# Fitting a nanobody to the acidic face of a DUF2283 protein

The landmark of this site is a glutamate, its only helical residue, set among loops and a strand that mix acidic and hydrophobic side chains. It belongs to the target, a DUF2283 domain-containing protein from Bacillales.

Target sequence: MRRKFSPVRSDNKIEYEFSGELVKVTYTALTIEENKGFPVTIIETETTDIFDFSKFPNGEAVVSEIETTLSINPFISIKRINDVLELEVINYIEANATEEEKYPKWEEI

Starting nanobody: QVQLVESGGGLVQPGRSLRLSCAASGYDVSFFRSAWYRQAPGKQRELVASITILRRINYADSVKGRFTISRDNGKNTVYLQMNSLKPEDTAVYYCNVRTHVYWGQGTQVTVSS

Co-folded model of the target and the binder:
């Protein structure tokens, strides 16, 4: 299969684990709780979902039709072309991101 | 031109089974969420079952264990197998393909002794 990252600057975290055409996505949202007392509380909320593309046919999905337990949709595009799955997914990057992180390429995985 | 043709409704006794079909034309059901909704007289339309493009399935609590949604991509058709039917399952059943976008005309299911 092939994958491309779509870079987005964010303090949230997203991690991918690819195993064949199974994709595990772990999303970590940062929430800042303001309170009258110091210090400020930072809460991390981690959610995980698993997407099985093994039966996805040749063609392109409407990505808004994906159902997920995550609070965000990680998919930018979902295609299978000539039996090859191609996924474009969000990648959260920091302000000091490397050149590779800023300008990702399609990768065989 | 997109069309959804529902079939399989009817009058049955409690405890019996029906199988609803929704045959789609004009597009491929493999790439959209498909769902069955129902509406009883005087009630709002409610979700009964849904199946996503990655084959995730959701059921209303009132039908879990009795109803089964499935999709046959080769026939471009979505099914609802309804077992152990109860009078409270009486409604017009609507097929929906592509989340709230394409609707069938509805098929009546009546469960009565």
């Amino acid at each position: 299969m092939r994958r491309k990252f779509s870079p987005v600057r964010s303090d949230n975290k997203i991690e991918y684990e690819f195993s064949g055409e199974l994709v595990k996505v772990t999303y970590t949202a940062l929430t800042i709780e303001e309170n009258k007392g110091f210090p400020v509380t930072i809460i991390e909320t981690e959610t995980t979902d698993i997407f099985d593309f093994s039966k996805f046919p040749n063609g392109e999905a409407v990505v808004s039709e994906i159902e997920t337990t995550l609070s965000i949709n990680p998919f930018i595009s979902i295609k299978r072309i000539n039996d090859v799955l191609e996924l474009e997914v969000i990648n959260y990057i920091e302000a000091n991101a490397t050149e590779e992180e800023k300008y990702p390429k399609w990768e065989e995985i | 031109q997109v069309q959804l043709v529902e079939s399989g409704g009817g009058l049955v006794q409690p405890g019996r089974s029906l199988r609803l079909s929704c045959a789609a034309s004009g597009y491929d059901v493999s790439f959209f969420r498909s769902a069955w909704y129902r509406q009883a007289p005087g009630k709002q339309r409610e979700l009964v079952a849904s199946i996503t493009i990655l084959r995730r399935i959701n059921y209303a609590d009132s039908v879990k264990g009795r109803f089964t949604i499935s999709r046959d991509n080769g026939k471009n058709t979505v099914y609802l197998q309804m077992n152990s039917l109860k009078p409270e399952d009486t409604a017009v059943y609507y097929c929906n393909v592509r989340t709230h976008v394409y609707w069938g005309q509805g098929t009546q299911v009546t469960v009565s002794s």

All structures here are computed rather than measured, as is every gain, loss or lack of change. Residues are numbered sequentially along each chain, without an antibody numbering scheme. Each mutant is built on the best design so far, the incumbent, and its mutations carry forward only if it takes over.

In the starting model, CDR1 lays Phe31 along the target loop from Phe56 to Glu60, and Phe32 against target Val62 and Glu65, the helical glutamate. Glu65 also hydrogen-bonds with the backbone of binder Arg33 and with Thr99 in CDR3. From CDR2, Ile53 and Leu54 meet a hydrophobic patch formed by target Phe51, Phe53 and Ile66. Binder Arg56 makes a salt bridge with target Asp49, and binder Asn58 hydrogen-bonds to target Glu67.

## The binder loops around Glu65 and the hydrophobic patch

F31W+R55G is predicted to impair binding severely. In the starting design, binder Phe31 lies along the target loop, while Arg55 in CDR2 only grazes target Lys55. The mutant cannot be placed reliably on the target. The larger indole may not fit, or glycine may loosen CDR2, and this pair cannot separate the possibilities.

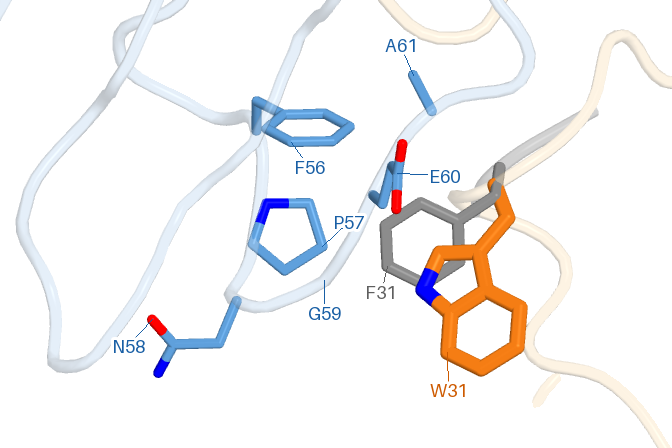
F31W beside target Phe56 through Ala61, with the old side chain gray, the new one orange and target residues blue. Only one of the repeated predictions is pictured each time, with dashes for its possible hydrogen bonds; some don't hold up in repeat predictions, and the text doesn't count them.

R33K is predicted to be neutral, so the starting design stays. The backbone hydrogen bond from this CDR1 position to target Glu65 survives, and lysine adds a salt bridge to target Glu67. Exposed ion pairs often barely repay the cost of shedding water, which may be why the extra contact brings no advantage.

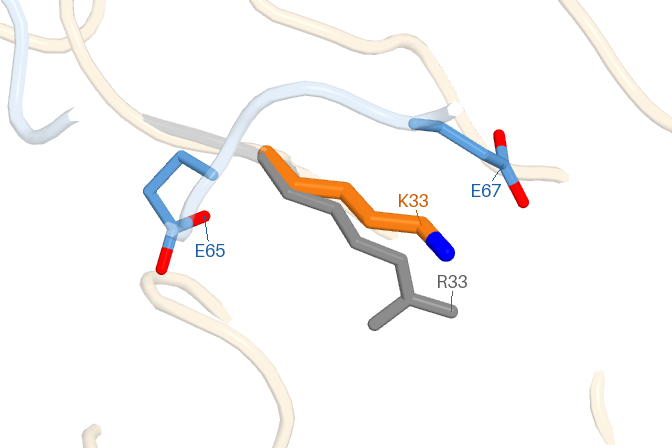
R33K with target Glu65 and Glu67.

I53F+L54F gives a large predicted loss. Binder Ile53 originally rests on target Ile66, and binder Leu54 on target Phe51, Phe53 and Ile66. With phenylalanine at both positions, no dependable binding mode emerges. Crowding is plausible despite the hydrophobic surroundings, though neither ring can be singled out.

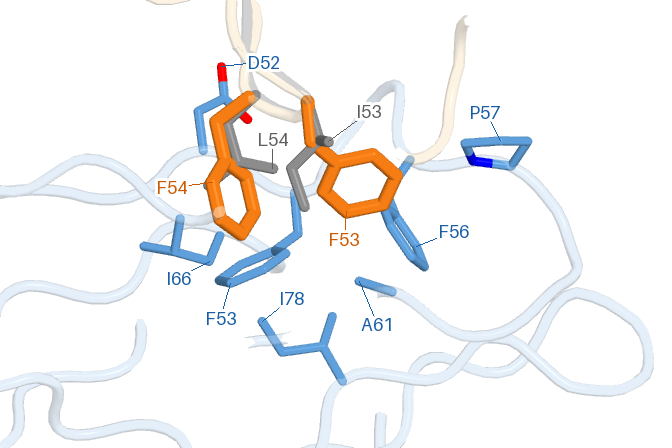
I53F+L54F laid onto the incumbent's pose, near target Phe53, Phe56, Ala61 and Ile66.

R98N, in CDR3, is expected to reduce affinity sharply. Binder Arg98 hardly reaches target Glu65, yet the asparagine mutant has no well-defined placement. Direct contacts do not explain this. Arginine may support the loop's shape or supply useful positive charge near an acidic surface.

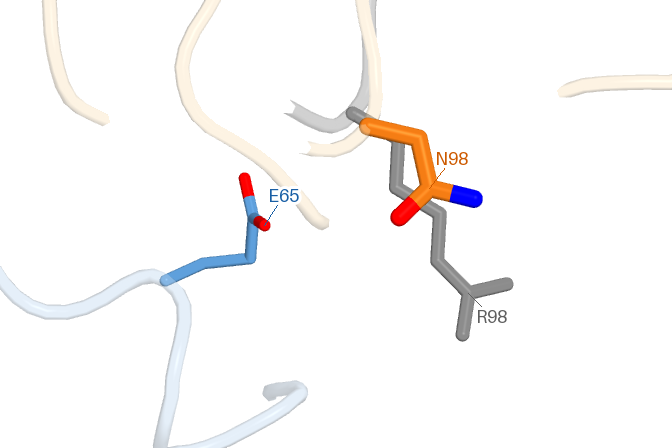
R98N superimposed on the incumbent's pose, beside target Glu65.

S30T+L54I leaves predicted binding about the same and is not kept. In CDR1, Thr30 rests against target Pro57, which serine only brushed. Binder Ile54 retains target Phe51 and Phe53 but loses Ile66, while binder Arg55 settles against target Lys55. These small changes may offset one another.

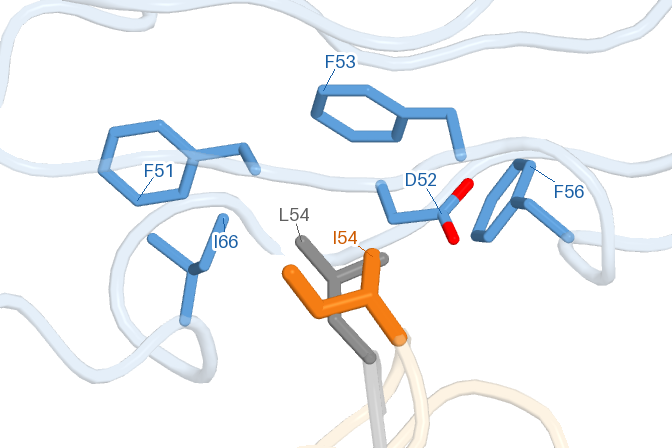
L54I among target Phe51, Asp52, Phe53, Phe56 and Ile66.

## The target's Phe56 loop and its neighbors

F31L+T52S is predicted to improve binding and becomes the incumbent. Binder Leu31 covers less of the target loop than phenylalanine did, keeping Phe56, Pro57 and Gly59. Ser52 in CDR2 contacts target Glu67, as threonine did. Binder Arg56 shifts its packing from target Phe51 to Glu67, and binder Phe32 loses contact with target Glu65. The smaller side chains may let the loops seat more comfortably, but the credit belongs to the pair.

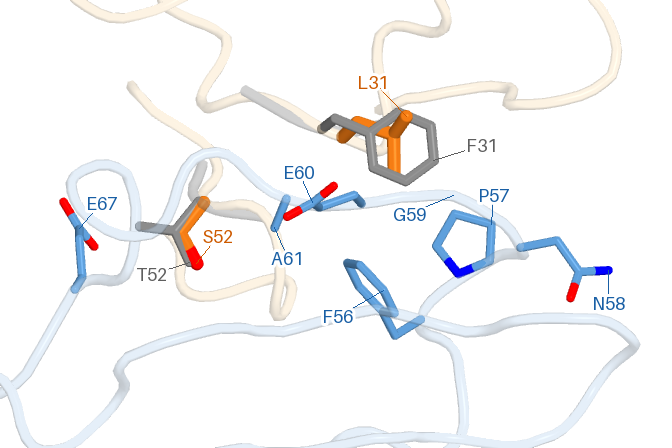
F31L+T52S with target Phe56 through Ala61 and Glu67.

L31R is predicted to weaken binding. Leucine's packing against target Phe56, Pro57 and Gly59 disappears, and arginine merely skims target Glu60 and Val62. Binder Arg56 also loses its packing against target Glu67. Although the target is acidic, this spot seems to prefer a hydrophobic side chain to a positive charge.

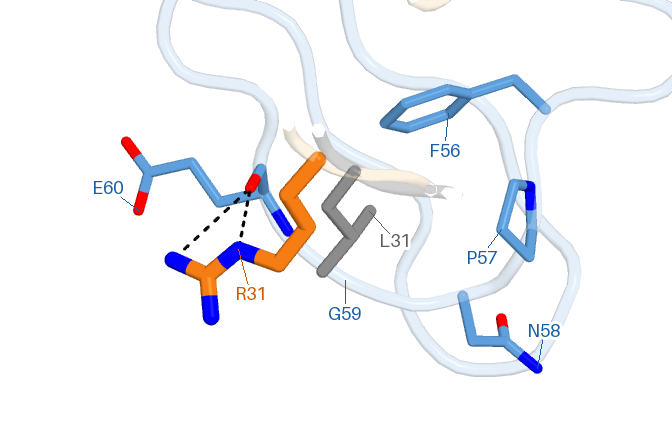
L31R against the target loop from Phe56 to Glu60.

For I53H+R55A, the prediction is a large loss. Binder His53 touches target Ala61 and Glu65 as well as Ile66, isoleucine's partner, while binder Ala55 gives up arginine's contact with target Lys55. Wider contact need not be favorable: partly burying a polar imidazole could cost more than it returns. The alanine may also contribute.

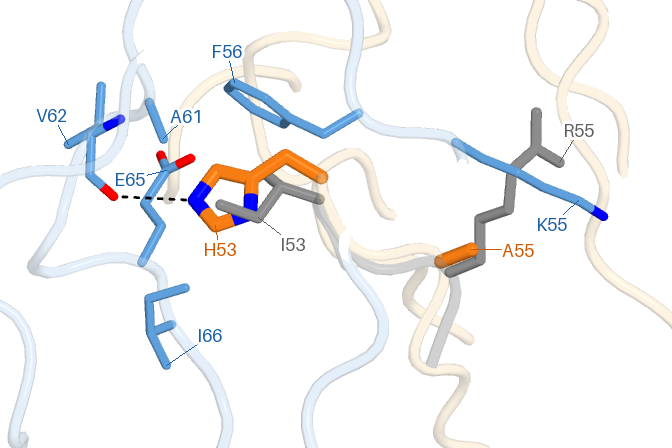
I53H+R55A with target Lys55, Ala61, Glu65 and Ile66.

R33L is predicted to be strongly deleterious. Binder Arg33 bonds to target Glu65 through its backbone, which leucine could do in principle, yet the mutant finds no convincing pose. Since lysine was tolerated, the likely requirement is a long, positive side chain near target Glu65 and Glu67.

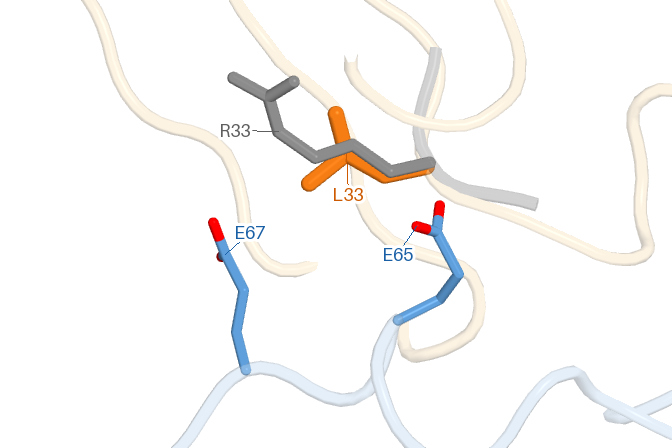
R33L overlaid on the incumbent's pose, with target Glu65 and Glu67.

## CDR3 and CDR2 across the site

R98K+T99M is expected to reduce affinity greatly. Binder Thr99 hydrogen-bonds to target Glu65 through both backbone and side chain, whereas methionine makes only glancing contact. Binder Lys98 stays marginal, as arginine was. Losing the threonine's bonds is an attractive explanation, but position 98 has already proved sensitive on its own.

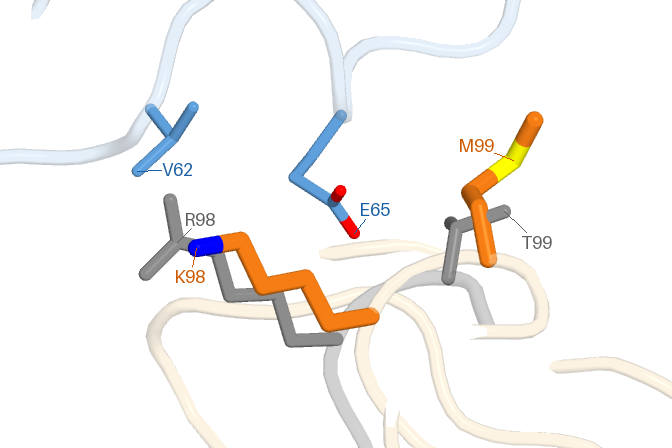
R98K+T99M beside target Val62 and Glu65.

R55G has essentially no predicted effect, and the incumbent stands. Glycine loses the arginine's contact with target Lys55, so that interaction appears dispensable. This points toward tryptophan as the problem in F31W+R55G, and more loosely toward histidine in I53H+R55A, although neither was tested alone.

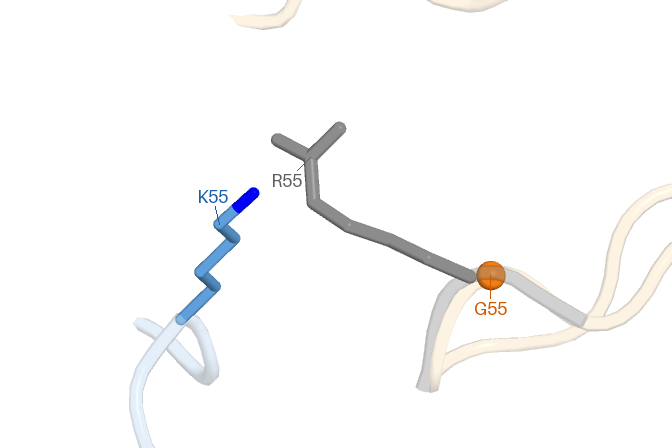
R55G next to target Lys55.

S50D+R98S is predicted to impair binding. In CDR2, Asp50 puts a negative charge close to target Glu67, which serine only grazed. Binder Ser98 gains a hydrogen bond to target Glu65, and binder Arg33 now packs against that glutamate too. Charge repulsion, removal of the arginine, or both could outweigh these additions.

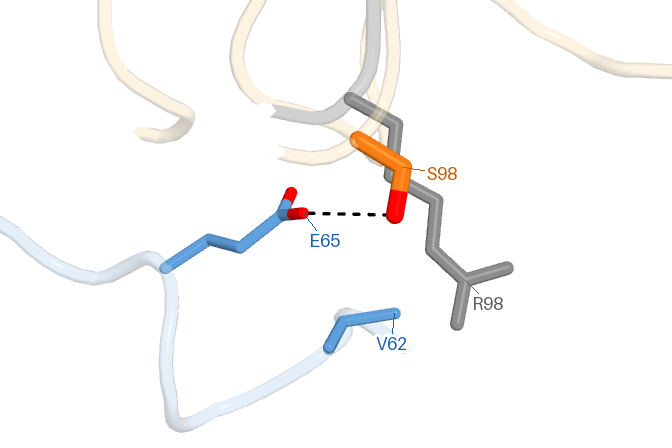
R98S with target Val62 and Glu65.

L54A brings a predicted loss. Alanine still meets target Phe51 and Phe53 but no longer reaches Ile66. The pose shifts, and binder Arg56 loses its hydrogen bonds to the backbone of target Ile50 and Glu67. The isoleucine mutant also lacked the Ile66 contact without a net penalty, so the important feature may be enough aliphatic bulk to hold CDR2 in register.

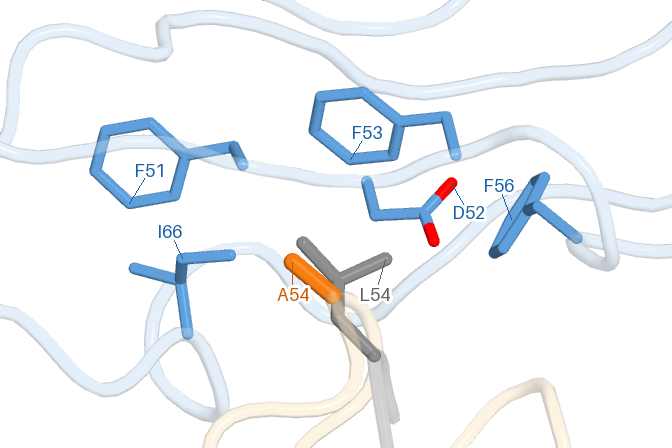
L54A facing target Phe51, Phe53 and Ile66.

L54F+T99N is predicted to weaken binding drastically. It replaces both the binder leucine on the hydrophobic patch and the threonine bonded to target Glu65, and the resulting complex is too uncertain to read contacts from. Phenylalanine at binder position 54 again accompanies a large loss, but again with another mutation that could be responsible.

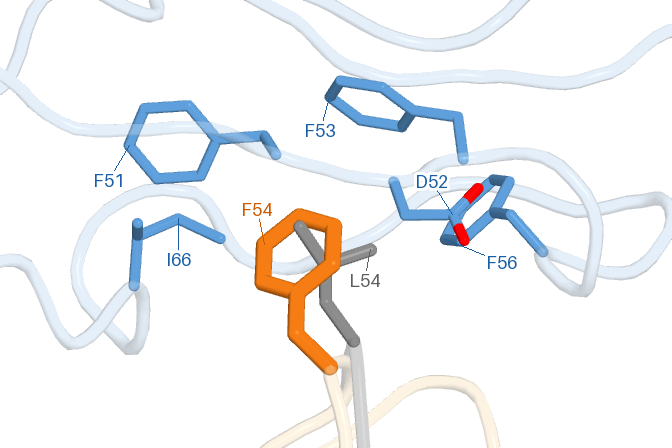
L54F among target Phe51, Asp52, Phe53, Phe56 and Ile66.

## The surface around target Val62

F32S is expected to enhance affinity, and this mutant becomes the incumbent. Serine keeps the contact with target Val62. Its neighbor, binder Leu31, gains a backbone-to-backbone hydrogen bond with Val62 and trades packing on target Pro57 for Glu60. Binder Arg33 also packs against target Glu65. Removing the ring apparently lets the CDR1 main chain fit more closely, so the new contacts show up at the adjacent residues.

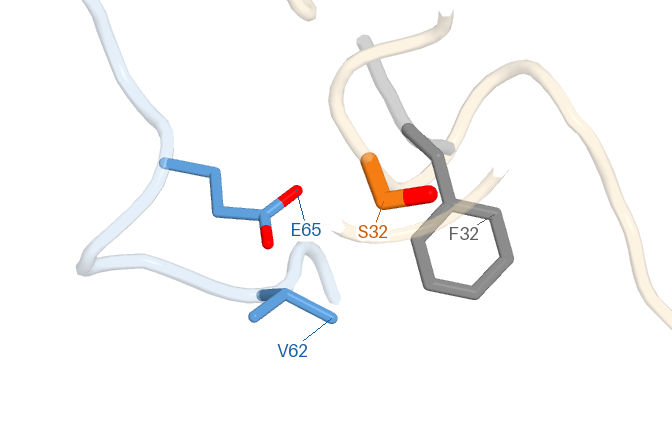
F32S beside target Val62 and Glu65.

With I53Y+N58H, a steep loss is predicted. In the incumbent, binder Ile53 nestles against target Phe56, Ala61 and Glu65, and binder Asn58 hydrogen-bonds to target Glu67. The mutant has no trustworthy placement. Every ring tried at binder position 53 has accompanied a large loss, which suggests limited room, though disturbing the asparagine's bond could matter too.

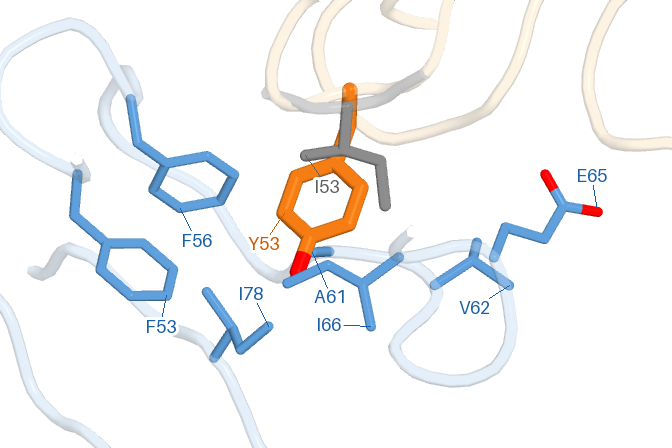
I53Y laid onto the incumbent's pose, near target Phe56, Ala61, Glu65 and Ile66.

Y27Q+S32I comes out neutral in the prediction and is not carried forward. In CDR1, Gln27 loses tyrosine's faint contact with target Val62, while Ile32 touches target Glu65 as well as Val62. Binder Arg98 moves its packing from Val62 to Glu65. Meanwhile, binder Ser30 leaves target Pro57, and binder Arg33 loses its backbone bond to Glu65. The contacts seem to be redistributed without net benefit.

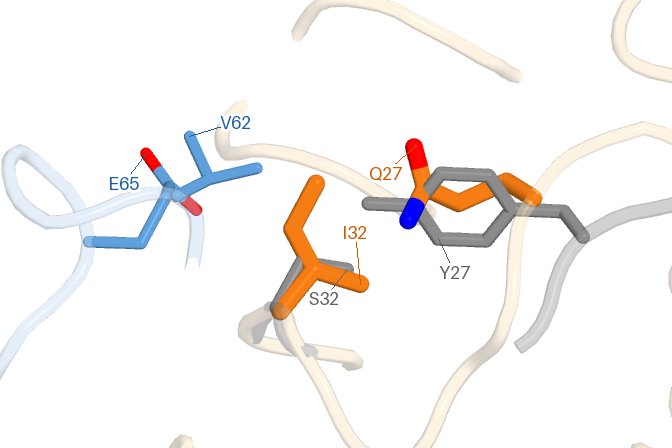
Y27Q+S32I with target Val62 and Glu65.

S32P+R33L is predicted to be highly deleterious. The incumbent's Ser32 and Arg33 engage target Val62 and Glu65, respectively, whereas the mutant cannot be positioned with confidence. Proline could distort this hydrogen-bonding stretch of backbone, but R33L alone was enough for a large predicted loss earlier.

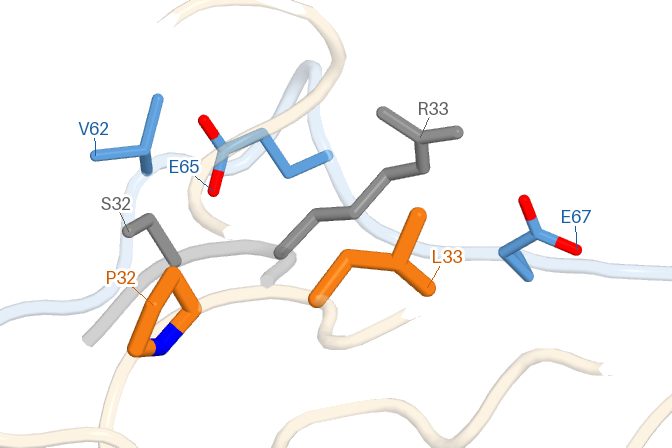
S32P+R33L superimposed on the incumbent's pose, with target Val62, Glu65 and Glu67.

S30G+S32T is predicted to strengthen binding and takes over as incumbent. Binder Thr32 keeps the packing against target Val62 and adds a hydrogen bond to target Glu65. Binder Gly30 only brushes target Phe56 and Pro57, where serine rested on Pro57, and binder Leu54 gains contact with target Asp52. Threonine's methyl and hydroxyl plausibly suit a spot between a valine and a glutamate, although glycine's backbone freedom may also help.

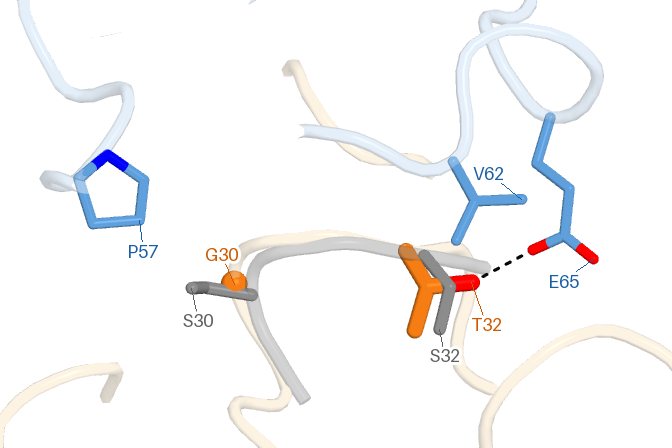
S30G+S32T with target Pro57, Val62 and Glu65.

## The interface as a whole

That mutant is the best design overall. It carries S30G+F31L+F32T+T52S relative to the starting nanobody, and its predicted gain over the start is large.

Final sequence: QVQLVESGGGLVQPGRSLRLSCAASGYDVGLTRSAWYRQAPGKQRELVASISILRRINYADSVKGRFTISRDNGKNTVYLQMNSLKPEDTAVYYCNVRTHVYWGQGTQVTVSS

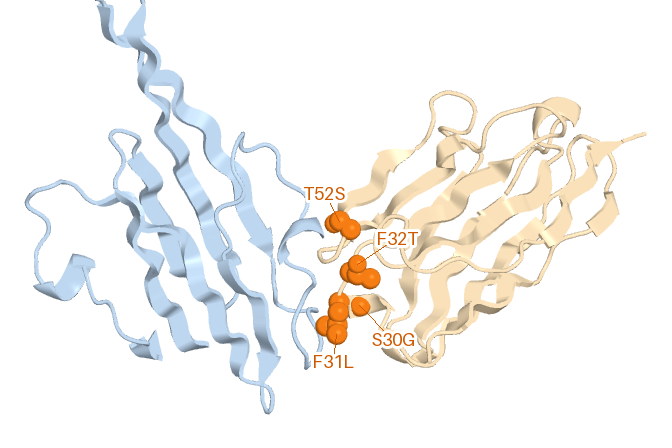
The whole final complex, with the target pale blue, the binder pale orange and side chains that differ from the start as orange spheres.

The final interface is modelled with confidence. In CDR1, the predictions favor a moderately sized hydrophobic residue at position 31, with leucine against target Phe56, and a small hydroxyl-bearing residue at 32. This arrangement accompanies main-chain pairing with target Val62. Binder position 33 appears to need arginine or lysine.

In CDR2, they favor aliphatic Ile53 and Leu54 on the hydrophobic surface. Binder Arg56 bridges to target Asp49 and bonds to the target backbone, while binder Asn58 bonds to target Glu67. Both look useful, though Arg56 was never mutated and Asn58 never alone. In CDR3, the predictions favor keeping Thr99 bonded to target Glu65, and keeping Arg98 despite its modest direct contact.

Binder position 55 appears tolerant, but the predictions argue against arginine at 31, leucine at 33, alanine at 54 and asparagine at 98. With less certainty, because the mutations came in pairs, they also discourage tryptophan at 31, rings at 53 or 54, and an acidic side chain facing target Glu67.